Stepwise mutation of a minibinder against a bacterial Lrp/AsnC family transcriptional regulator

Target, the Lrp/AsnC family regulator: MVKIDDTDRQLLSLLRDNARTPLATLAQKVRVSRGTVQNRLRKLEDAGVITGYTVRLRPDSEPQRIRAWMSIAVEGNGAPAVIRALRGEAAVGTLHSTNGRWDIVAEVRAESLEAFDAALGRIRLTPGIAATETSLLLSTYKA

Starting binder, 86 residues: QSFREVYREMLAELRRLARRNPGNRRLRRAVRRMTRAERDGSEEAYLNEQLAAVVLFYELRGRDPRYVGPELYRRAIRAYDAFIRQ

Predicted starting complex, target first:
């Protein structure tokens, strides 16, 4: 297991804020050489601590997408099987267990209402699901 | 069939359901929001309320398929997708 020290945590924090922060700026802020920054980032990437990089976009810079939270109640002890099935569903963007009235919450995404309907239909047919409730994500004010 | 015509059919169906289920706050809210969006709303508000109505239809159909007939449901989906493609 790769050990993560304070320098590694500082680098990760800076990259969370801005992944395009120049190496020289990272080195200055964490008070190490640029070579040390490069070595630490390579270590973190190779060990799978950093799993990837992405971009955040304004909502109007993407093709129109339908996004919803689906809350899912599962019969009895069926949550592991339902989670396995939903992990395989391409329309499911995030998937979480939770507590209370609901057992699972998922973000469902589609580029058309036809694709969205098809995805909800596939999810509804998953054995073990007792009930669902879907809430559209219409506008996003903080991401 | 035009996007606005389908919107009015959806709203009429939701009004009918709300009258038969007067304690259902989701139905009353959907009717209120769609009515306001049709009369005074921006295009974005109008599209959002149709999308919300389709999701509500999906959930109602999941409880009892007789709540919303499959023809109106499919037409609502097609009308939305056709409109946003333009």
């Amino acid at each position: 297991m790769v050990k993560i020290d304070d320098t590694d945590r500082q680098l990760l924090s800076l990259l969370r804020d801005n992944a395009r922060t120049p190496l020289a700026t990272l080195a200055q802020k964490v008070r190490v050489s640029r070579g040390t920054v490069q070595n630490r980032l390579r270590k973190l990437e190779d060990a799978g601590v950093i799993t990837g990089y992405t971009v955040r976009l304004r909502p109007d810079s993407e093709p129109q997408r339908i996004r919803a939270w689906m809350s899912i109640a599962v019969e009895g002890n069926g949550a592991p099987a339902v989670i396995r099935a939903l992990r395989g569903e391409a329309a499911v963007g995030t998937l979480h267990s939770t507590n209370g009235r609901w057992d699972i919450v998922a973000e469902v995404r589609a580029e058309s209402l036809e694709a969205f309907d098809a995805a909800l239909g596939r999810i509804r047919l998953t054995p073990g699901i007792a009930a669902t409730e879907t809430s559209l994500l219409l506008s996003t004010y903080k991401a | 069939q035009s996007f606005r015509e389908v919107y009015r059919e959806m709203l009429a169906e939701l009004r009918r359901l709300a009258r038969r289920n007067p304690g259902n706050r989701r139905l009353r809210r959907a009717v209120r929001r769609m009515t306001r969006a049709e009369r005074d709303g921006s295009e974005e508000a109008y599209l959002n309320e149709q999308l919300a109505a389709v999701v509500l239809f999906y959930e109602l159909r999941g409880r009892d398929p007789r709540y919303v007939g499959p023809e109106l449901y499919r037409r609502a989906i097609r009308a939305y997708d056709a409109f946003i493609r333009q």

The site combined a helical stretch of the target, bearing Leu113, Glu114, Asp117 and Leu120, with strand residues Ile66, Glu133, Thr134 and Leu136 and loop residues Ser112 and Leu138. The starting binder, which served as the first lead, met this mixed hydrophobic and acidic surface with its third and fourth helices. All structures and binding changes described here were computed, not measured. Mutations always refer to the binder, and residues numbered above 100 always belong to the target.

The first step was Y58R+G62W, in helix 3. Tyr58 lay against target Leu120 and hydrogen bonded to its backbone, while Gly62 made no lasting contact. The variant was predicted to bind far more tightly than the starting design and became the current lead. Arg58 formed a salt bridge with Asp117 and a hydrogen bond to its backbone, and Trp62 covered Leu120 and Arg124. Both charge pairing and burial of the large indole ring plausibly helped, although their shares could not be separated.

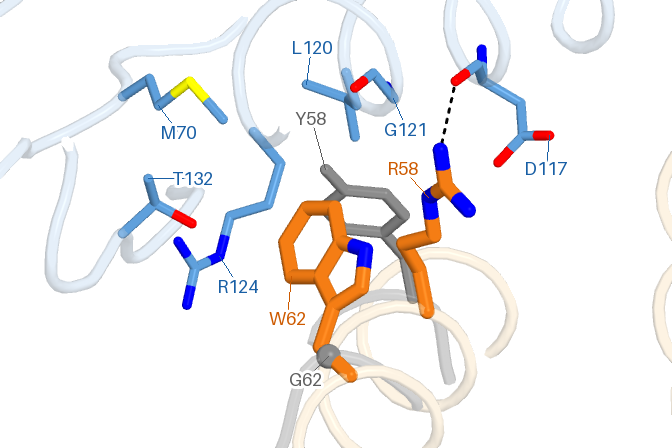
Y58R+G62W near target Asp117, Leu120 and Arg124, with old side chains in gray, new ones in orange and target residues in blue. Each close-up shows one of several predicted models, with close polar atoms joined by dashes; the text goes by what most predictions agree on, which may be fewer bonds.

Y73S+Y80E changed two helix 4 tyrosines: Tyr73 hydrogen bonded to Asp117, and Tyr80 rested on Leu113. The predicted effect on binding was strongly unfavorable, and the lead was kept. The variant could not be placed reliably on the target, so its contacts were unknown. One likely difficulty was the replacement of an aromatic ring by a carboxylate beside a leucine, on an already acidic surface.

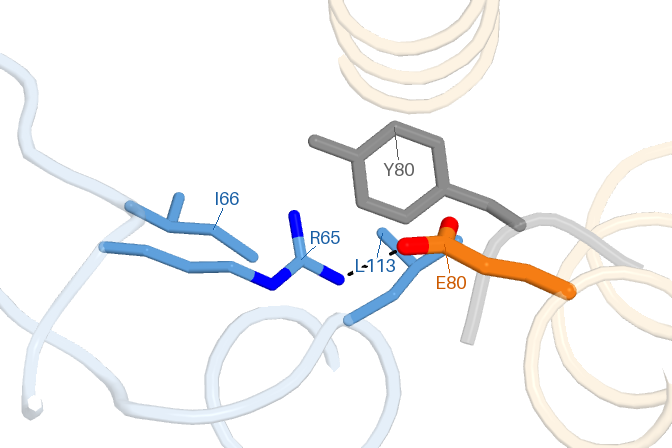
Y80E with target Arg65, Ile66 and Leu113.

Next came R39A+L51A+Y73I. Arg39, in helix 2, had no stable target partner; Leu51, in helix 3, touched target Ile66, Leu113 and Leu136; and Tyr73 bonded to Asp117. Together, the mutations improved the predicted affinity, and all three were carried forward. Ala51 kept only Leu113 and Ile73 made no persistent contact, but binder Tyr80 now reached target Ile66, and binder Glu59 gained packing and a hydrogen bond with Thr134. A smaller residue at 51 may have let its neighbors settle against the target.

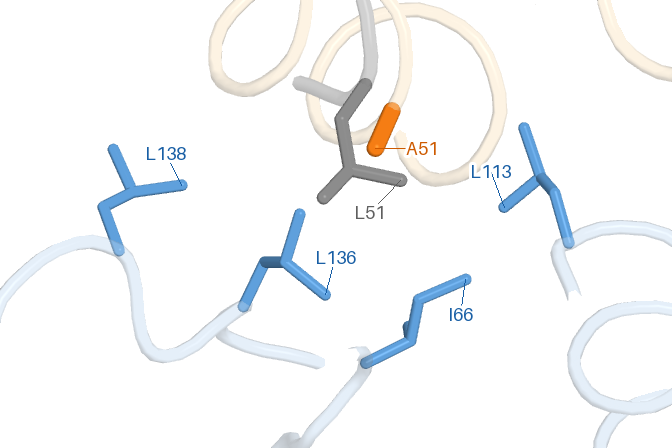
L51A with target Ile66, Leu113, Leu136 and Leu138.

R26K+D81L altered two partners of the target backbone. Arg26, in helix 2, bonded to the main chain of Thr134. Asp81, in helix 4, sat against Ser112 and Leu113 and bonded to the main chain of Leu113 and Glu114, despite the latter's like charge. Next to the current lead, the variant was predicted to bind far worse, and it was dropped. Lys26 only grazed Glu133, and Leu81 touched Glu114 without the hydrogen bonds, which a leucine side chain cannot make. Losing polar anchors at both positions probably accounted for the decline.

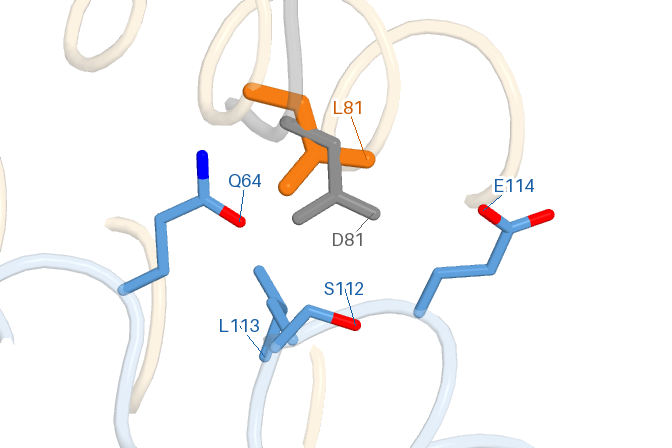
D81L with target Ser112, Leu113 and Glu114.

E59I+D81E lengthened the same aspartate and replaced Glu59 of helix 3, which lay against Glu133 and hydrogen bonded to both the side chain and backbone of Thr134. The prediction pointed to a probable loss in affinity, so the lead stood. Glu81 retained the backbone bonds, whereas Ile59 scarcely reached Thr134. The missing hydrogen bonds at 59 were therefore the likelier cause.

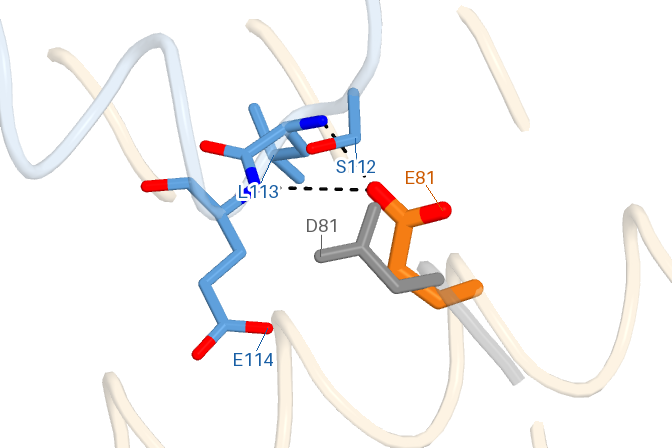
D81E with target Ser112, Leu113 and Glu114.

A51G+A52M concerned adjacent alanines in helix 3, Ala51 resting on Leu113 and Ala52 brushing Leu136. The modelled complex was less tight than that of the current lead, and neither mutation was kept. Gly51 made only marginal contact with Leu113 and Leu136, and Met52 gained nothing from its length. Glycine probably gave up a useful methyl contact and may also have loosened the helix.

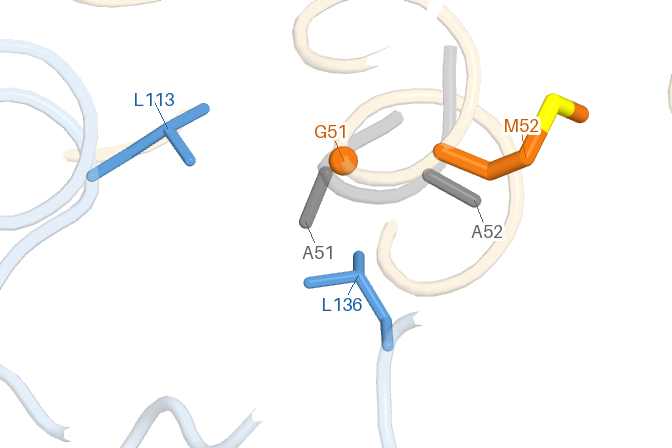
A51G+A52M with target Leu113 and Leu136.

Q50M+A76G changed Gln50 in helix 3 and Ala76 in helix 4, neither of which touched the target consistently. The computed effect was favorable, and this variant became the current lead. Met50 still had no regular partner, Gly76 just reached Leu113, and binder Val55 recovered a contact with Leu136 that had been lost in the third step. A small shift in helix packing was possible, but the contacts did not clearly explain the gain.

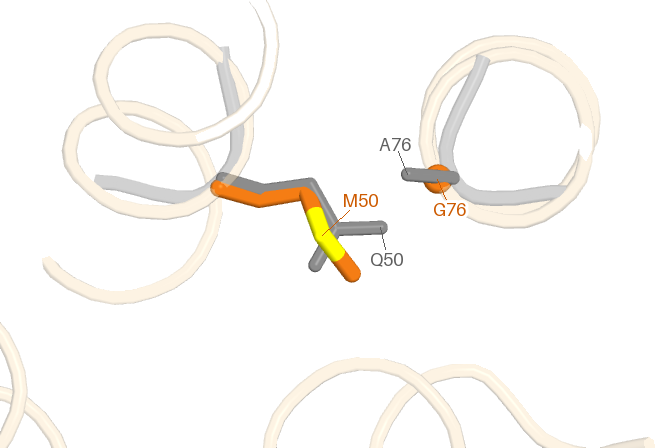
Q50M+A76G, with no target residue near enough to be drawn.

In L47F+A51P, both in helix 3, Leu47 had no lasting target contact and Ala51 lay on Leu113. The pair compromised the predicted affinity and was discarded. Phe47 found no partner, and although Pro51 touched both Leu113 and Leu136, binder Tyr80 lost target Ile66. Proline lacks the amide hydrogen used in helical bonding, so it may have distorted the binding face.

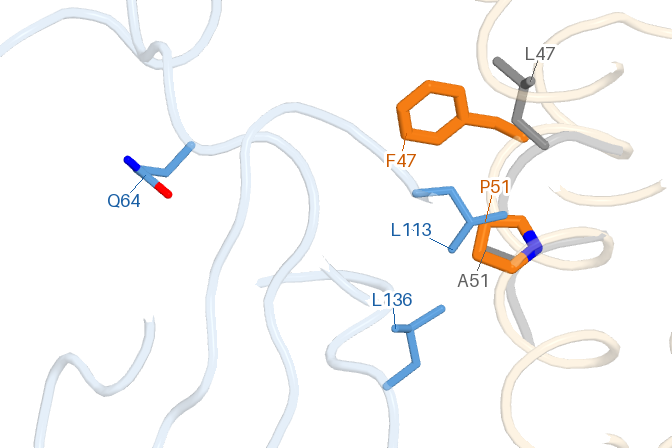
L47F+A51P with target Gln64, Leu113 and Leu136.

R58M+D81N removed two charges: that of Arg58, paired with Asp117, and that of Asp81, bonded to the backbone of Leu113 and Glu114. The variant was expected to bind worse than the current lead, which was retained. Met58 lay against Asp117 and Leu120 with no salt bridge, and Asn81 bonded to Glu114 but lost the backbone interactions. Binder Val55 and Trp62 also parted from Leu120. Any relief of repulsion from Glu114 apparently failed to offset these losses.

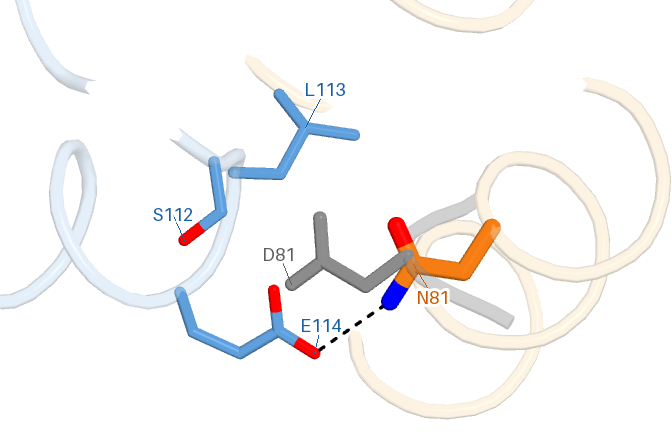
D81N with target Ser112, Leu113 and Glu114.

R58K+Y80F made conservative exchanges at Arg58, the partner of Asp117, and Tyr80, which covered target Ile66 and Leu113. The computed result suggested a loss in affinity, and the lead was unchanged. Lys58 kept the salt bridge and Phe80 kept both packing partners, so the contacts offered no clear explanation. The guanidinium group or the tyrosine hydroxyl may have mattered in subtler ways.

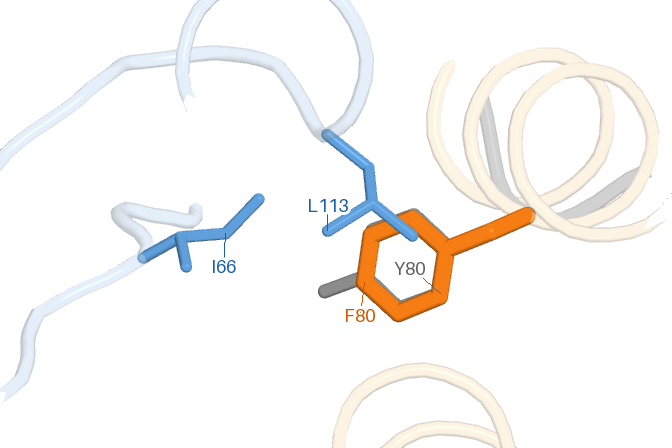
Y80F with target Ile66 and Leu113.

F57G+D64G+D81E combined a change at the backbone-binding Asp81 with glycines at Phe57 in helix 3 and Asp64 in a loop, neither a regular target contact. The variant was predicted to bind less tightly than the current lead and was set aside. Glu81 preserved the backbone bonds and binder Glu59 gained a bond to Thr132, but Trp62 lost Leu120. The glycines, flanking that tryptophan at a short distance, may have weakened its support.

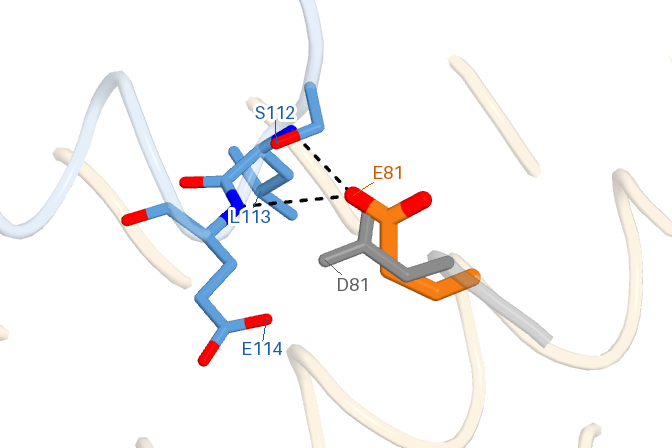
D81E beside target Ser112, Leu113 and Glu114.

R26Y+R58Y replaced Arg26, which touched Glu133 and bonded to the Thr134 backbone, and Arg58, which paired with Asp117. The pair was computed to be strongly unfavorable and was not adopted. Tyr26 had no stable contact, and Tyr58 leaned on Asp117 and Arg124 without a salt bridge. Binder Val55 and Trp62 lost Leu120, and Glu59 lost Glu133. Removing two positive charges beside acidic target residues was a plausible cause.

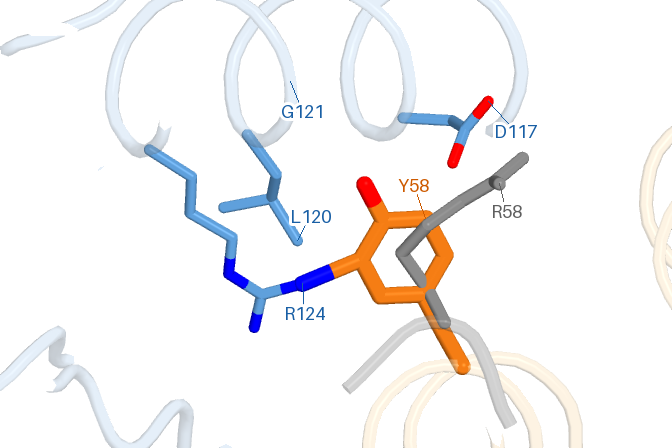
R58Y with target Asp117, Leu120, Gly121 and Arg124.

R33H+E59D changed Arg33 of helix 2, which skimmed Leu138, and shortened Glu59, the partner of Glu133 and Thr134. Introduced into the lead, the mutations lowered the modelled affinity, and they were dropped. His33 made no lasting contact. Asp59 kept the bond to the Thr134 backbone and formed a salt bridge with Arg124, but gave up its packing and the bond to the threonine side chain. Binder Arg26 also lost its backbone bond, and Val55 and Trp62 lost Leu120. The new ion pair seemingly did not compensate.

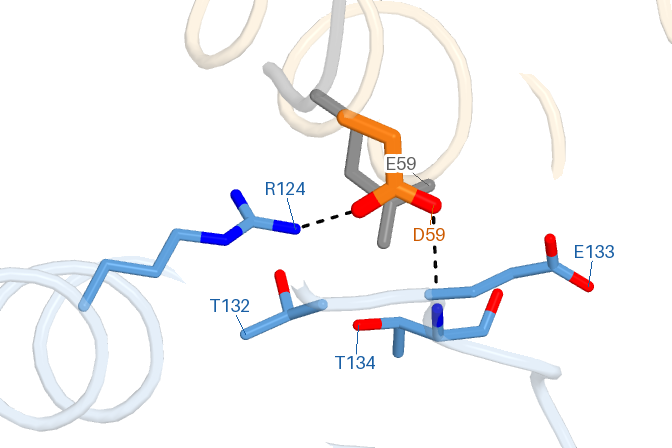
E59D with target Arg124, Thr132, Glu133 and Thr134.

N21H+S42T+E59D shortened the same glutamate alongside changes at Asn21 and Ser42, loop residues without steady target partners. Against the current lead, predicted binding was worse, and the lead remained. The new loop residues stayed out of contact, Asp59 again paired with Arg124, and binder Val55 and Trp62 again lost Leu120. The recurrence with different companions suggested that position 59 needed the reach of glutamate as well as its charge.

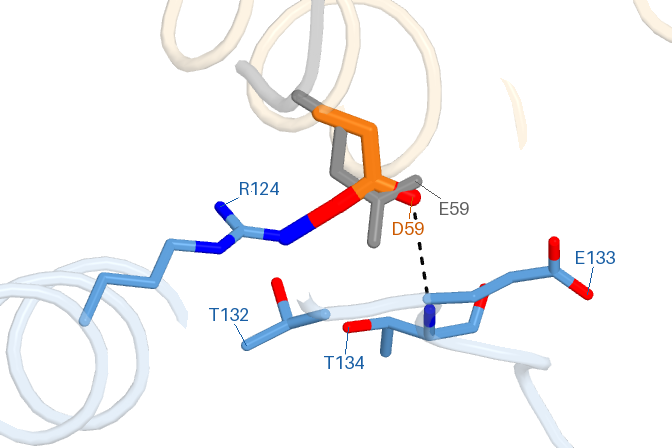
E59D beside target Arg124, Glu133 and Thr134.

N48W+Y80L altered Asn48 of helix 3, which touched Leu138, and Tyr80, which spanned target Ile66 and Leu113. The prediction indicated a probable large loss in affinity, and the variant was discarded. Trp48 reached target Ile66 as well as Leu138, while Leu80 kept only Leu113. Binder Ala51 lost Leu113, Val55 lost Leu120 and Asp81 lost Ser112. The bulky indole may have wedged the surfaces apart, or leucine may have filled the ring's place poorly.

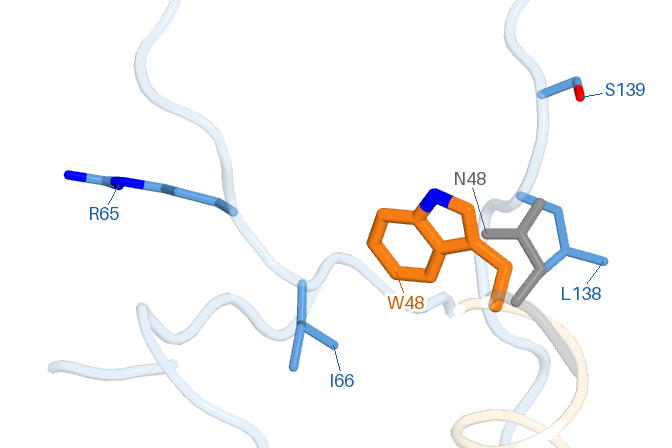
N48W with target Arg65, Ile66, Leu138 and Ser139.

D81E+R85A lay in helix 4, where Asp81 held the backbone of Leu113 and Glu114 and Arg85 had no regular partner. The complex was predicted to be about as tight as that of the current lead, which was kept. Glu81 maintained the backbone bonds and added a salt bridge to target Arg65. Either carboxylate thus seemed acceptable, implying that the earlier losses involving D81E owed more to the accompanying mutations.

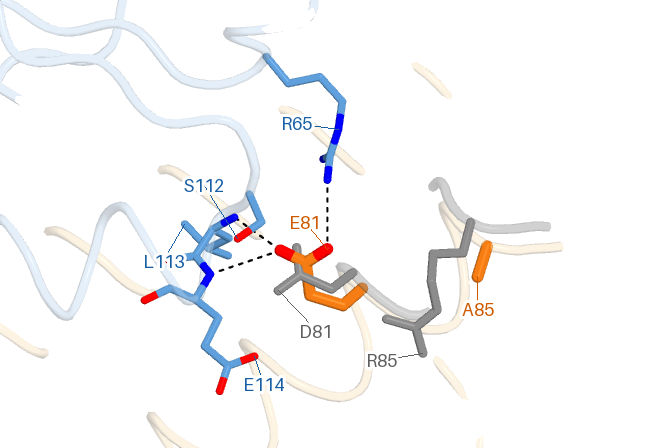
D81E+R85A with target Arg65, Ser112, Leu113 and Glu114.

A51H+V54Q replaced Ala51 and Val54, a turn apart in helix 3 and both resting on Leu113. The predicted effect was strongly unfavorable, and the lead stood. No reliable binding arrangement emerged. Larger, polar side chains probably fitted poorly against this leucine, where they would need both extra room and hydrogen bonding partners.

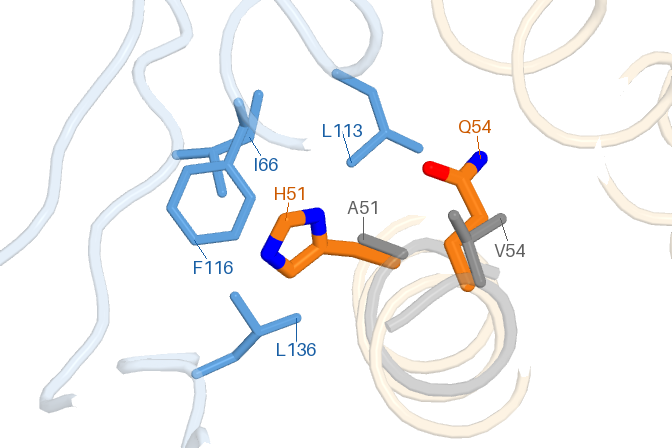
A51H+V54Q laid onto the earlier design's pose, with target Ile66, Leu113, Phe116 and Leu136.

D81E+I84V paired the longer acid at the backbone-binding position 81 with a change at Ile84, a helix 4 residue lacking steady target contact. The predicted affinity was essentially conserved, and the lead was not replaced. Glu81 again kept the backbone bonds and paired with target Arg65, which Val84 also touched. Engaging that arginine appeared to bring little net benefit.

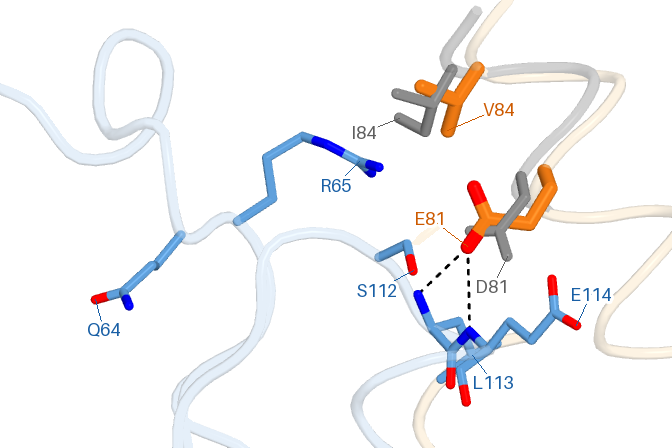
D81E+I84V with target Arg65, Ser112, Leu113 and Glu114.

The best design overall came from the seventh step and carried R39A+Q50M+L51A+Y58R+G62W+Y73I+A76G. Its interface was modelled with confidence, and it was predicted to bind far better than the starting design.

Final binder: QSFREVYREMLAELRRLARRNPGNRRLRRAVRRMTRAEADGSEEAYLNEMAAAVVLFRELRWRDPRYVGPELIRRGIRAYDAFIRQ

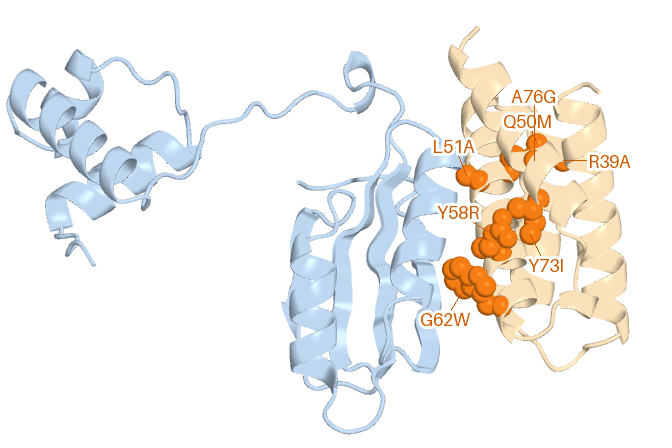
The whole final complex, with the target in pale blue, the binder in pale orange and side chains that differ from the start as orange spheres.

Against this target, the predictions favored hydrophobic packing bordered by polar anchors. Binder Ala51, Val54, Ile77 and Tyr80 surrounded Leu113, with the tyrosine extending to target Ile66. Binder Val55 met Phe116, Leu120, Thr134 and Leu136, Trp62 covered Leu120 and Arg124, and Asn48 touched Leu138. The preferred anchors were arginine at 58 for Asp117, arginine at 26 and glutamate at 59 for Glu133 and Thr134, and either carboxylate at 81 for the backbone of Leu113 and Glu114.

The predictions disfavored variants with polar bulk or a new carboxylate in the packing around Leu113, glycine or proline within helix 3, tryptophan at 48, a shorter or nonpolar residue at 59, an uncharged residue at 81, or substitutes for Arg26, Arg58 and Tyr80. Because every step combined mutations, these preferences remained inferences for any single position.